Researcher: What surface does this minibinder cover? The target is a bacterial DUF4442 domain-containing protein.

Target: MTIAATAPQEQANSMLRLYHSFARLPLGAWLFSRALCIKAPYFSSIRPCIRQLKPGLSEWEIKNRRRVRNHLGSVHALAMGNLAELCAGTLMEASLPAHLRWIPKGMQIEYLKKATTELVATAEIADPAALTSGNYEVEVIVKNASGEAVSRALITMWLSEKKQRR

Starting binder: NNPDRRGRPLIVVLDPDSPESDPKLLAVSRDDDGEVVFEEKTEEEFIEYAPEHSDEAEEDAAAARALIANRPAALEAYRALVEFLEENQ

Structure prediction before any mutation:
């Protein structure tokens, strides 16, 4: 039996270390999600739960419950925007090389179908090690329980070098 | 925001001055002056305290039970969280 070693990037990345520390607990994904929202409390308004987090992949879910509904019983458009930002931001934190920082510059979001079920947002970076300074677009696809895209967001990140210390 | 009080987050607190003590379930609210108030609850009292969001209260209670029942792993996760929050990123 061969056990794959943890990649060096994952060992150095504080968000991935946090994620893995909570994975030892029952309900670890939920607990990590609540803990992360301490740093970014606004995301707690949609009660999100992480499904996957690794370099190049971030996947989050929310339930269609009263706190996220519009008056018609669908998930509110702004709750989907909240979910998309969370997904893209955690993707960056899990994926970005240690010498780079990121700042979101803007978001474009399209609403493709009514969002009547629980939702899953997914965002990917094919090659995180190749990220460099400059603008980088993250696409977030939000899908319903049937796997149909209900929303698509494009979030522009500005990547820059961290300030060197002397 | 619902003025009928939706601010019933459950906080599991590990006492840093008494690390051997059991964790506490605290209901968090604000008084009329806007000051944060902590009130210790049993799991049963917490579920009854927030009936409008009973599925959410049950989720929070289950999470609290997982932390209480798995204290060594919970403390390791808490230390990782402190490190994460203290990093200047």
């Amino acid at each position: 039996m061969t056990i794959a070693a943890t990649a060096p990037q994952e060992q150095a990345n504080s968000m991935l270390r946090l994620y893995h520390s909570f994975a030892r607990l029952p309900l670890g994904a939920w607990l990590f999600s609540r803990a992360l929202c301490i740093k970014a409390p606004y995301f707690s308004s949609i009660r999100p739960c992480i499904r996957q987090l690794k370099p190049g992949l971030s996947e989050w879910e929310i339930k269609n419950r009263r706190r996220v509904r519009n008056h018609l019983g669908s998930v509110h458009a702004l709750a989907m925007g909240n979910l998309a930002e969370l997904c893209a931001g955690t993707l960056m934190e899990a994926s970005l090389p240690a010498h780079l920082r990121w700042i979101p510059k803007g978001m474009q979001i399209e609403y493709l179908k009514k969002a009547t079920t629980e939702l899953v947002a997914t965002a990917e970076i094919a090659d995180p090690a190749a990220l460099t300074s400059g603008n980088y677009e993250v696409e977030v696809i939000v899908k319903n329980a049937s796997g149909e895209a209900v929303s698509r967001a494009l979030i522009t990140m500005w990547l820059s070098e961290k300030k060197q210390r002397r | 925001n619902n003025p009928d009080r939706r601010g019933r987050p459950l906080i599991v607190v590990l006492d840093p001055d008494s690390p051997e003590s059991d964790p506490k379930l605290l209901a968090v609210s604000r008084d009329d002056d806007g000051e944060v108030v902590f009130e210790e609850k049993t799991e049963e009292e917490f579920i009854e305290y927030a009936p409008e969001h009973s599925d959410e209260a049950e989720e929070d209670a289950a999470a609290a039970r997982a932390l209480i029942a798995n204290r060594p792993a919970a403390l390791e996760a808490y230390r990782a969280l402190v490190e994460f929050l203290e990093e200047n990123q």

Modeller: It covers a largely helical, hydrophobic patch, including the target's Leu18, Phe22, Leu25, Leu31 and Ile38, bordered by its Arg24, Arg47, Arg65 and Arg67. All structures and binding outcomes here are computed, not measured.

Researcher: The first round changes aspartate 55 to histidine, in a binder loop that salt-bridges the target's Arg65. Is that predicted to be neutral?

Modeller: No, detrimental, with no reliable pose. Losing a negative charge beside arginine may be why. The starting design remains the current lead.

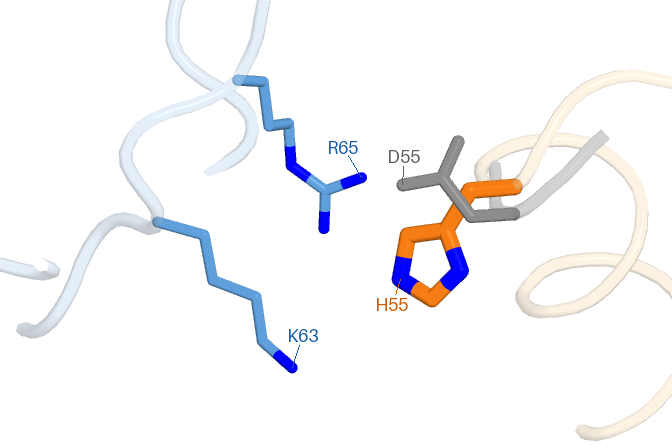
Aspartate 55 to histidine near Lys63 and Arg65, with the old side chain gray, the new orange and target residues blue. Only one of the repeated predictions is pictured each time, with dashes for its possible hydrogen bonds; the text goes by what most predictions agree on, which may be fewer bonds.

Researcher: Take glutamate 56 to serine, asparagine 70 to histidine and glutamine 89 to arginine. Glu56 engages the target's Arg47, Arg65 and Arg67, Asn70 its Leu25 and Pro26, and Gln89 nothing consistently. Would these help or hurt?

Modeller: Hurt, by prediction, and the placement becomes uncertain. Lost salt bridges could contribute, but no mutation is isolated.

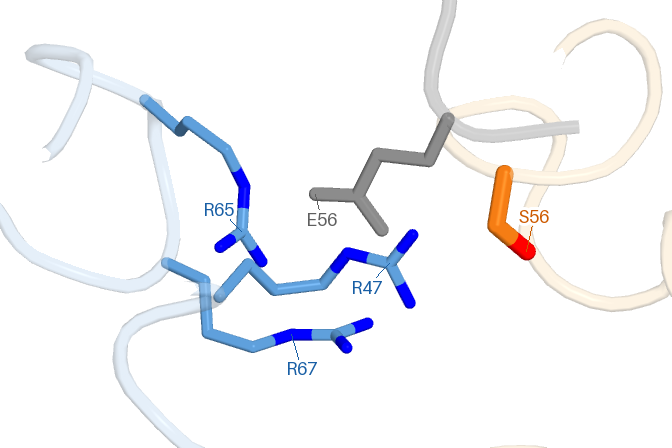
Glutamate 56 to serine, with the target's Arg47, Arg65 and Arg67.

Researcher: Next come aspartate 55 to glutamate, alanine 66 to valine and arginine 79 to aspartate. Asp55 pairs with the target's Arg65, Ala66 touches its Pro26, and Arg79 has no stable partner. Is predicted binding stronger?

Modeller: Yes, and all three carry forward. Glu55 pairs with the target's Lys63, Val66 spans its Leu25, Pro26 and Leu27, and Asp79 makes no lasting contact. Fuller hydrophobic packing may help, though the credit is shared.

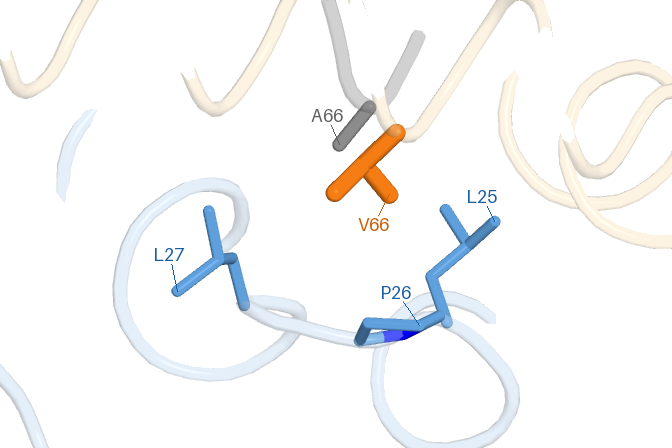
Alanine 66 to valine, with the target's Leu25, Pro26 and Leu27.

Researcher: The binder's Ile11, on its first strand, rests against the target's Phe22, Leu31, Arg34, Ala35 and Ile38. Would isoleucine 11 to valine be a step backward?

Modeller: Yes, predicted binding worsens. Valine holds none of those contacts steadily, perhaps because it falls short in this pose.

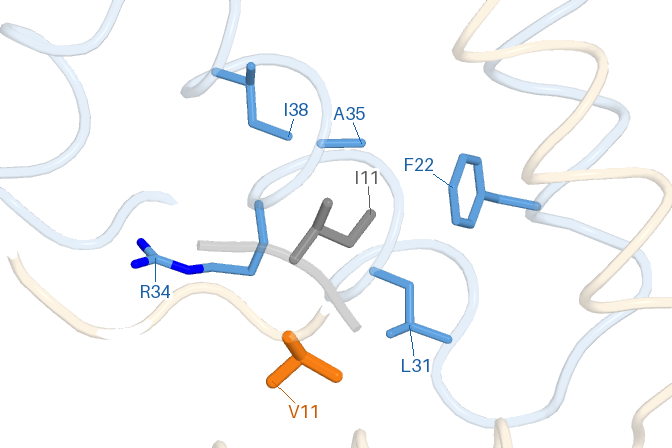
Isoleucine 11 to valine, with the target's Phe22, Leu31, Arg34, Ala35 and Ile38.

Researcher: Should I prioritize isoleucine 11 to methionine, glutamate 55 to glutamine and glutamate 56 to valine? Ile11 occupies that patch, Glu55 pairs with the target's Lys63, and Glu56 with its Arg67.

Modeller: No, predicted binding falls sharply, leaving no trustworthy pose. Removing two acids or introducing flexible methionine could be responsible.

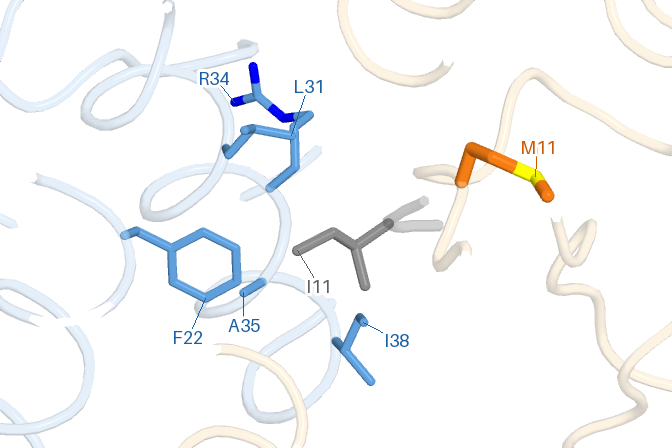
Isoleucine 11 to methionine, with the target's Phe22, Leu31 and Ile38.

Researcher: Asp60, on the binder's third helix, salt-bridges the target's Arg34 and Arg47. Does aspartate 60 to leucine give a stronger binder than the current lead?

Modeller: No, a much weaker one in the model. Leucine only grazes the target's Trp30, and the binder's Ile11 loses contacts too. The acid probably helps seat the binder.

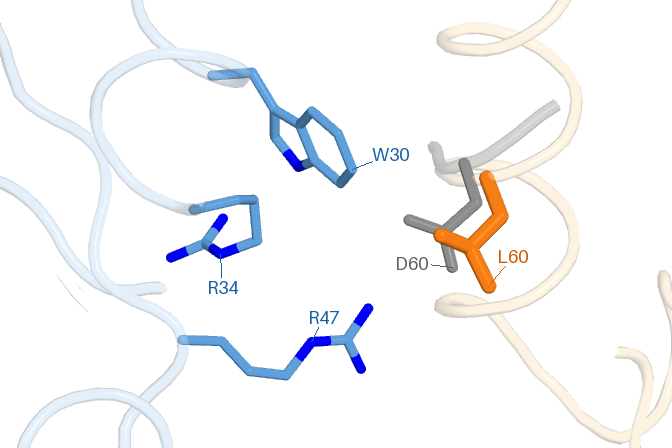
Aspartate 60 to leucine, with the target's Trp30, Arg34 and Arg47.

Researcher: Consider glutamate 40 to arginine, glutamate 43 to leucine and leucine 81 to phenylalanine. Only Leu81, on the fourth helix, has a steady partner, the target's Leu18. Is this set neutral?

Modeller: No, it is predicted to be beneficial and becomes the current lead. Phe81 reaches the target's Leu18, Ala35 and Ile38, while Arg40 and Leu43 form no stable contacts. The ring plausibly fills the patch better, but is not tested alone.

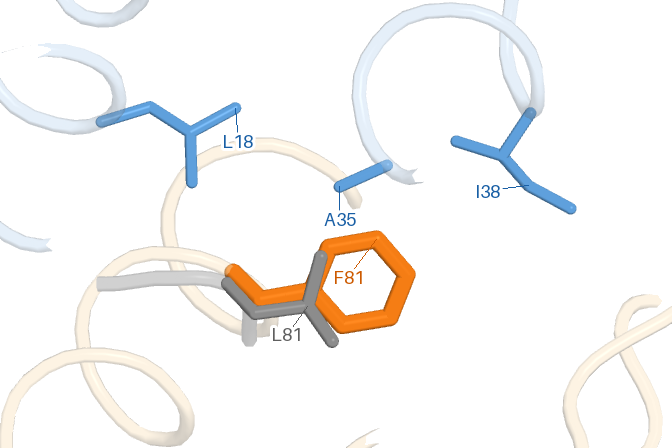
Leucine 81 to phenylalanine, with the target's Leu18, Ala35 and Ile38.

Researcher: The binder's Glu59 lies against the target's Trp30 and salt-bridges its Arg47, Lys63 and Arg65. Would glutamate 59 to aspartate help or hurt?

Modeller: It is predicted to help, and is kept. Asp59 retains only Trp30, but the binder's Pro9 gains the target's Cys37 and Ile38, and its Arg6 a backbone hydrogen bond to Arg47. A shifted fit may outweigh the lost bridges.

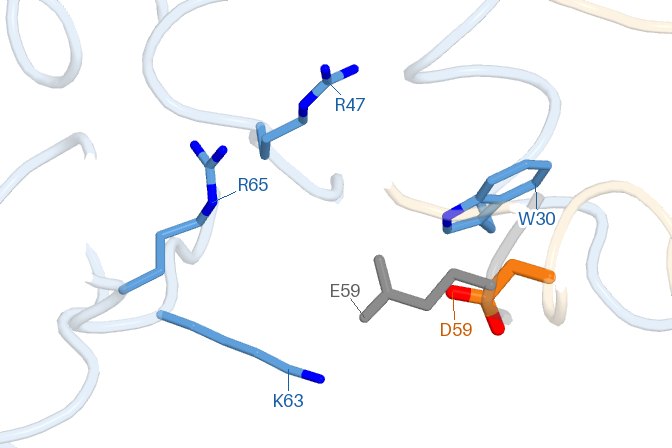
Glutamate 59 to aspartate, with the target's Trp30, Arg47, Lys63 and Arg65.

Researcher: Glutamate 76 to arginine alters the binder's salt bridge with the target's Arg24. Is predicted binding stronger?

Modeller: No, comparable, so the current lead stays. Like charges now sit close together, suggesting that this bridge contributes little.

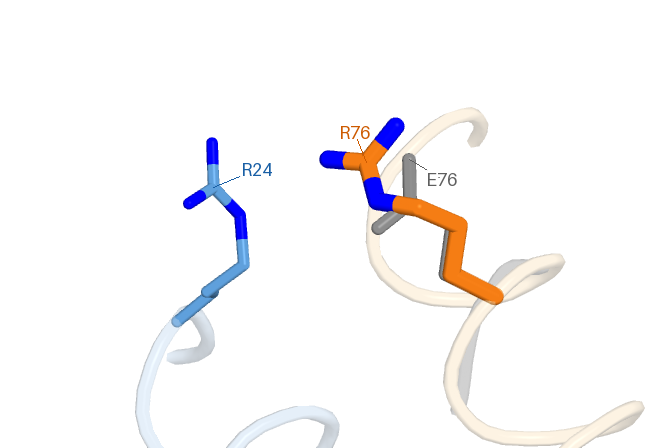
Glutamate 76 to arginine, with the target's Arg24.

Researcher: The binder's Arg6 makes that backbone hydrogen bond to the target's Arg47. Would arginine 6 to alanine be a step backward?

Modeller: No, the prediction stands still, as does the current lead. Alanine keeps the bond, which presumably needs no particular side chain.

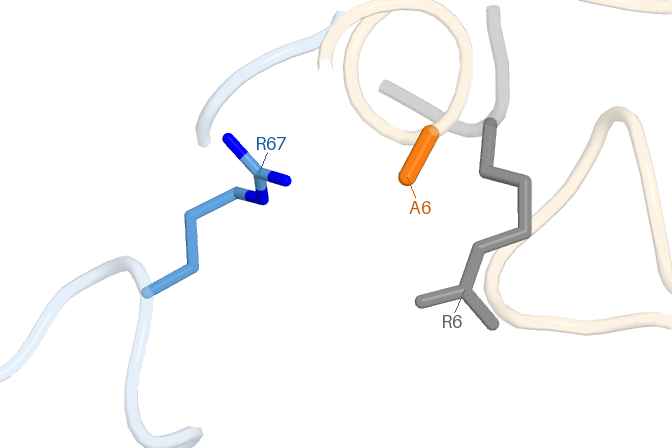
Arginine 6 to alanine, with the target's Arg67.

Researcher: Should I prioritize phenylalanine 84 to tyrosine? Phe84, on the fourth helix, contacts the target's Met15, Leu18, Leu36 and Lys39.

Modeller: No particular reason, since predicted binding is unchanged. Tyrosine keeps Leu18 and Lys39, including a backbone hydrogen bond to the latter, so either ring seems adequate. Phe84 stays.

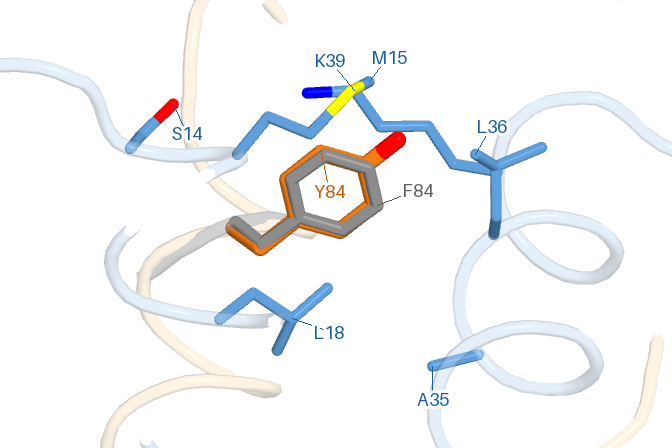
Phenylalanine 84 to tyrosine, with the target's Met15, Leu18, Leu36 and Lys39.

Researcher: Combine isoleucine 11 to valine, aspartate 59 to glutamate and valine 66 to alanine. Ile11 covers its hydrophobic patch, Asp59 the target's Trp30, and Val66 its Leu25, Pro26 and Leu27. Does this beat the current lead?

Modeller: No, it is modelled as equivalent and not adopted. Val11 now holds the target's Arg34, Ala35 and Ile38, Glu59 keeps Trp30, and Ala66 only Pro26. Valine's earlier cost seems to depend on context; the contacts don't explain why the two reversions are tolerated.

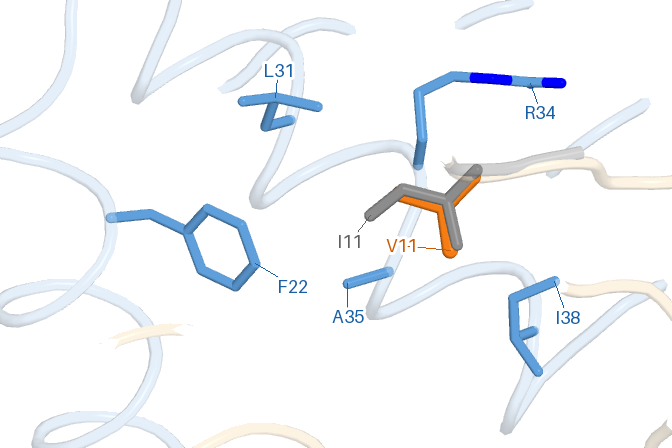
Isoleucine 11 to valine, with the target's Phe22, Leu31, Arg34, Ala35 and Ile38.

Researcher: The binder's Gly7 just brushes the target's Ser44 and Arg47. Is glycine 7 to asparagine neutral?

Modeller: Yes, in the prediction, so glycine stays. Asparagine hydrogen-bonds to the target's Arg67 and, through backbone, Arg47, perhaps merely replacing bonds to water.

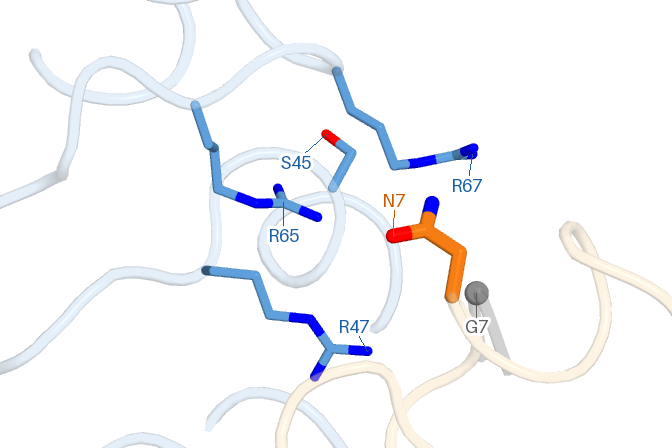
Glycine 7 to asparagine, with the target's Arg47, Arg65 and Arg67.

Researcher: Would leucine 10 to glutamine, valine 66 to serine and alanine 73 to aspartate help or hurt? Leu10 skims the target's Arg34 and Ile38, while Val66 and Ala73 both meet its Leu25.

Modeller: Hurt badly, the model predicts, with no dependable pose. Polar groups probably suit the greasy surface around Leu25 poorly, though the blame cannot be divided.

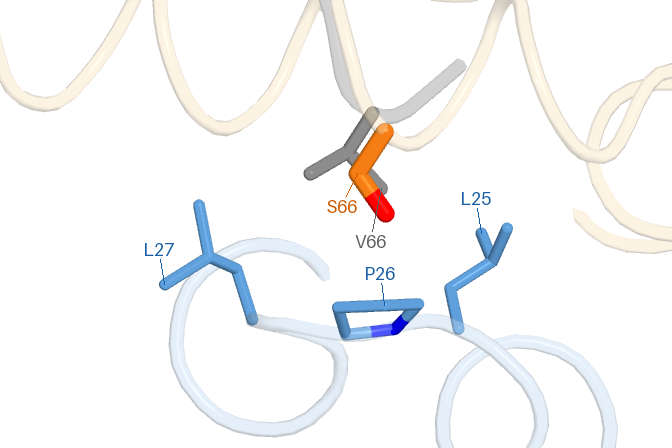
Valine 66 to serine, overlaid on the earlier design's pose, with the target's Leu25, Pro26 and Leu27.

Researcher: Take isoleucine 11 to tryptophan, valine 28 to tyrosine and glutamate 76 to glutamine. Ile11 fills its patch, Val28 grazes the target's Ile38, and Glu76 pairs with its Arg24. Is predicted binding stronger?

Modeller: No, far weaker. Trp11 loses the target's Leu31, Tyr28 presses on Ile38, and Gln76 hydrogen-bonds to Arg24. The binder's Pro9 loses Cys37 and Ile38, suggesting crowding by the two rings.

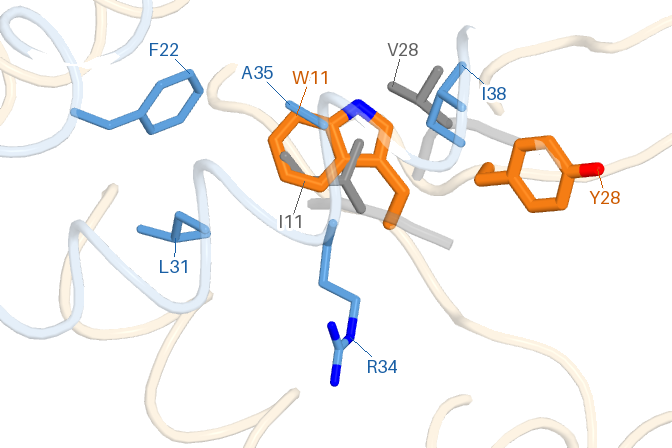
Isoleucine 11 to tryptophan and valine 28 to tyrosine, with the target's Phe22, Leu31 and Ile38.

Researcher: Would glycine 7 to alanine, proline 9 to alanine and glutamate 56 to arginine be a step backward? Gly7 contributes scant contact, Pro9 nestles against the target's Cys37, Ile38, Pro41 and Ser44, and Glu56 salt-bridges its Arg34 and Arg47.

Modeller: Yes, a large predicted one. Ala7 has no stable partner, Ala9 scarcely reaches Ile38, and Arg56 scarcely reaches Arg47. Lost packing and reversed charge are both plausible causes.

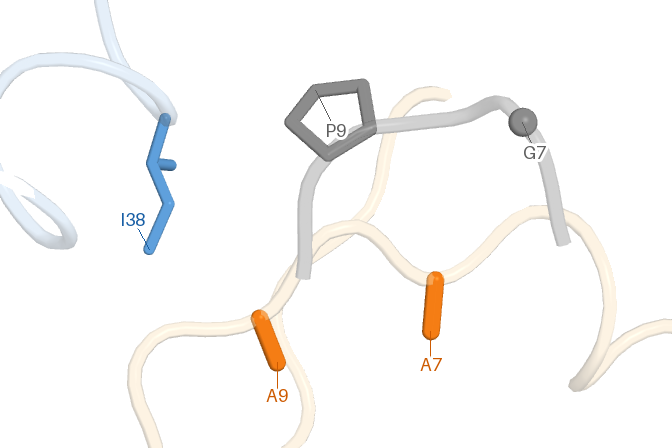
Proline 9 to alanine and glycine 7 to alanine near the target's Ile38, with the old binder overlaid on the new pose.

Researcher: Should I prioritize asparagine 70 to phenylalanine, alanine 74 to isoleucine and phenylalanine 81 to tryptophan? Asn70 and, faintly, Ala74 touch the target's Leu25; Phe81 touches its Leu18, Ala35 and Ile38.

Modeller: No, predicted binding drops steeply and no credible pose emerges. Three enlargements may overfill the interface.

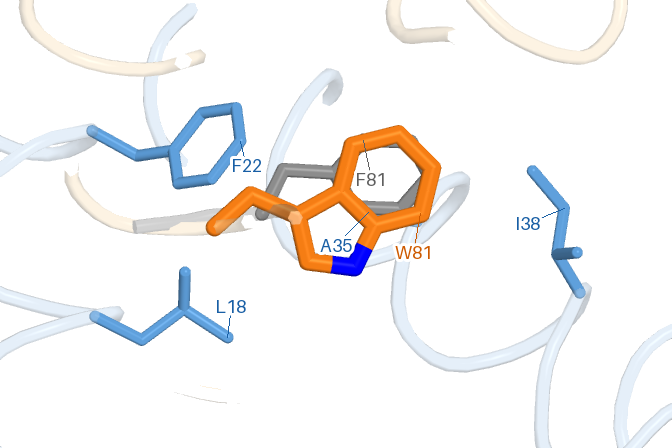
Phenylalanine 81 to tryptophan, with the target's Leu18, Phe22, Ala35 and Ile38.

Researcher: Consider glutamate 56 to leucine, valine 66 to isoleucine and glutamate 76 to leucine. The acids pair with the target's arginines, and Val66 covers its Leu25, Pro26 and Leu27. Does this outdo the current lead?

Modeller: No, predicted binding is equivalent. Leu56 lies against the target's Trp30, Arg34 and Arg47, Ile66 keeps valine's partners, and Leu76 skims Ser21 and Arg24. Packing may substitute for charge at 56.

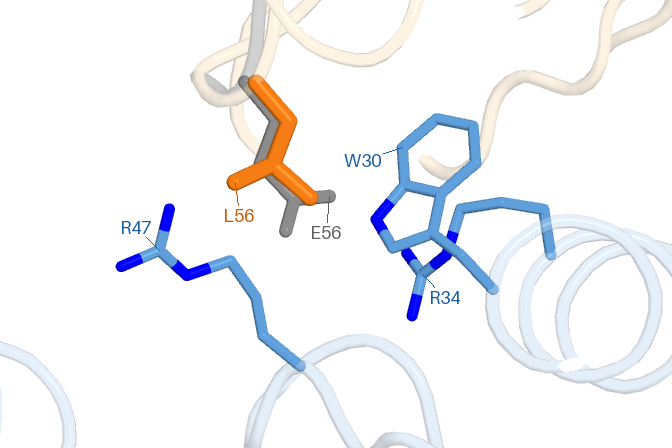
Glutamate 56 to leucine, with the target's Trp30, Arg34 and Arg47.

Researcher: Which design is best overall?

Modeller: The one from round eight, predicted to bind far better than the start, with a confidently modelled interface. It carries Arg40, Leu43, Glu55, Asp59, Val66, Asp79 and Phe81.

Final binder: NNPDRRGRPLIVVLDPDSPESDPKLLAVSRDDDGEVVFERKTLEEFIEYAPEHSEEAEDDAAAARVLIANRPAALEAYDAFVEFLEENQ

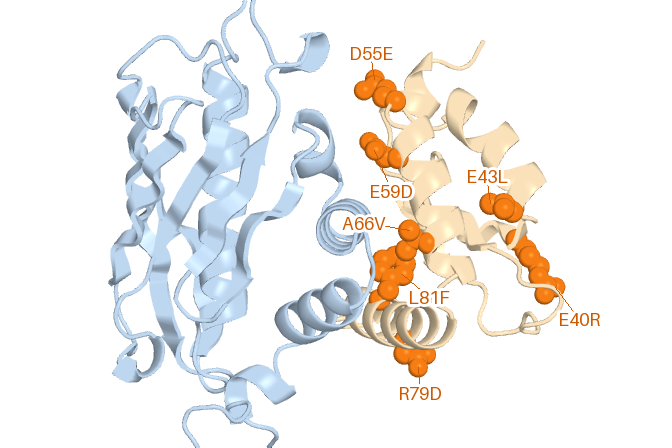
The final complex, with the target pale blue, the binder pale orange and side chains that differ from the start as orange spheres.

Researcher: What does this target want from a binder?

Modeller: The predictions favor a fitted hydrophobic core: the binder's Pro9, Ile11 and Phe81 around the target's Ile38, phenylalanine or tyrosine at 84 against its Leu18, and a modest aliphatic residue at 66 beside its Leu25. They favor acids at binder positions 55 and 60, near the target's basic edge, and aspartate at 59, although in the final pose Asp59 and Asp60 simply rest on the target's Trp30. Position 56 accepts glutamate or leucine, while 6, 7 and 76 look tolerant. On evidence from combined mutations, the predictions disfavor tryptophan at 11 or 81, arginine at 56, and polar replacements at 66 and 73.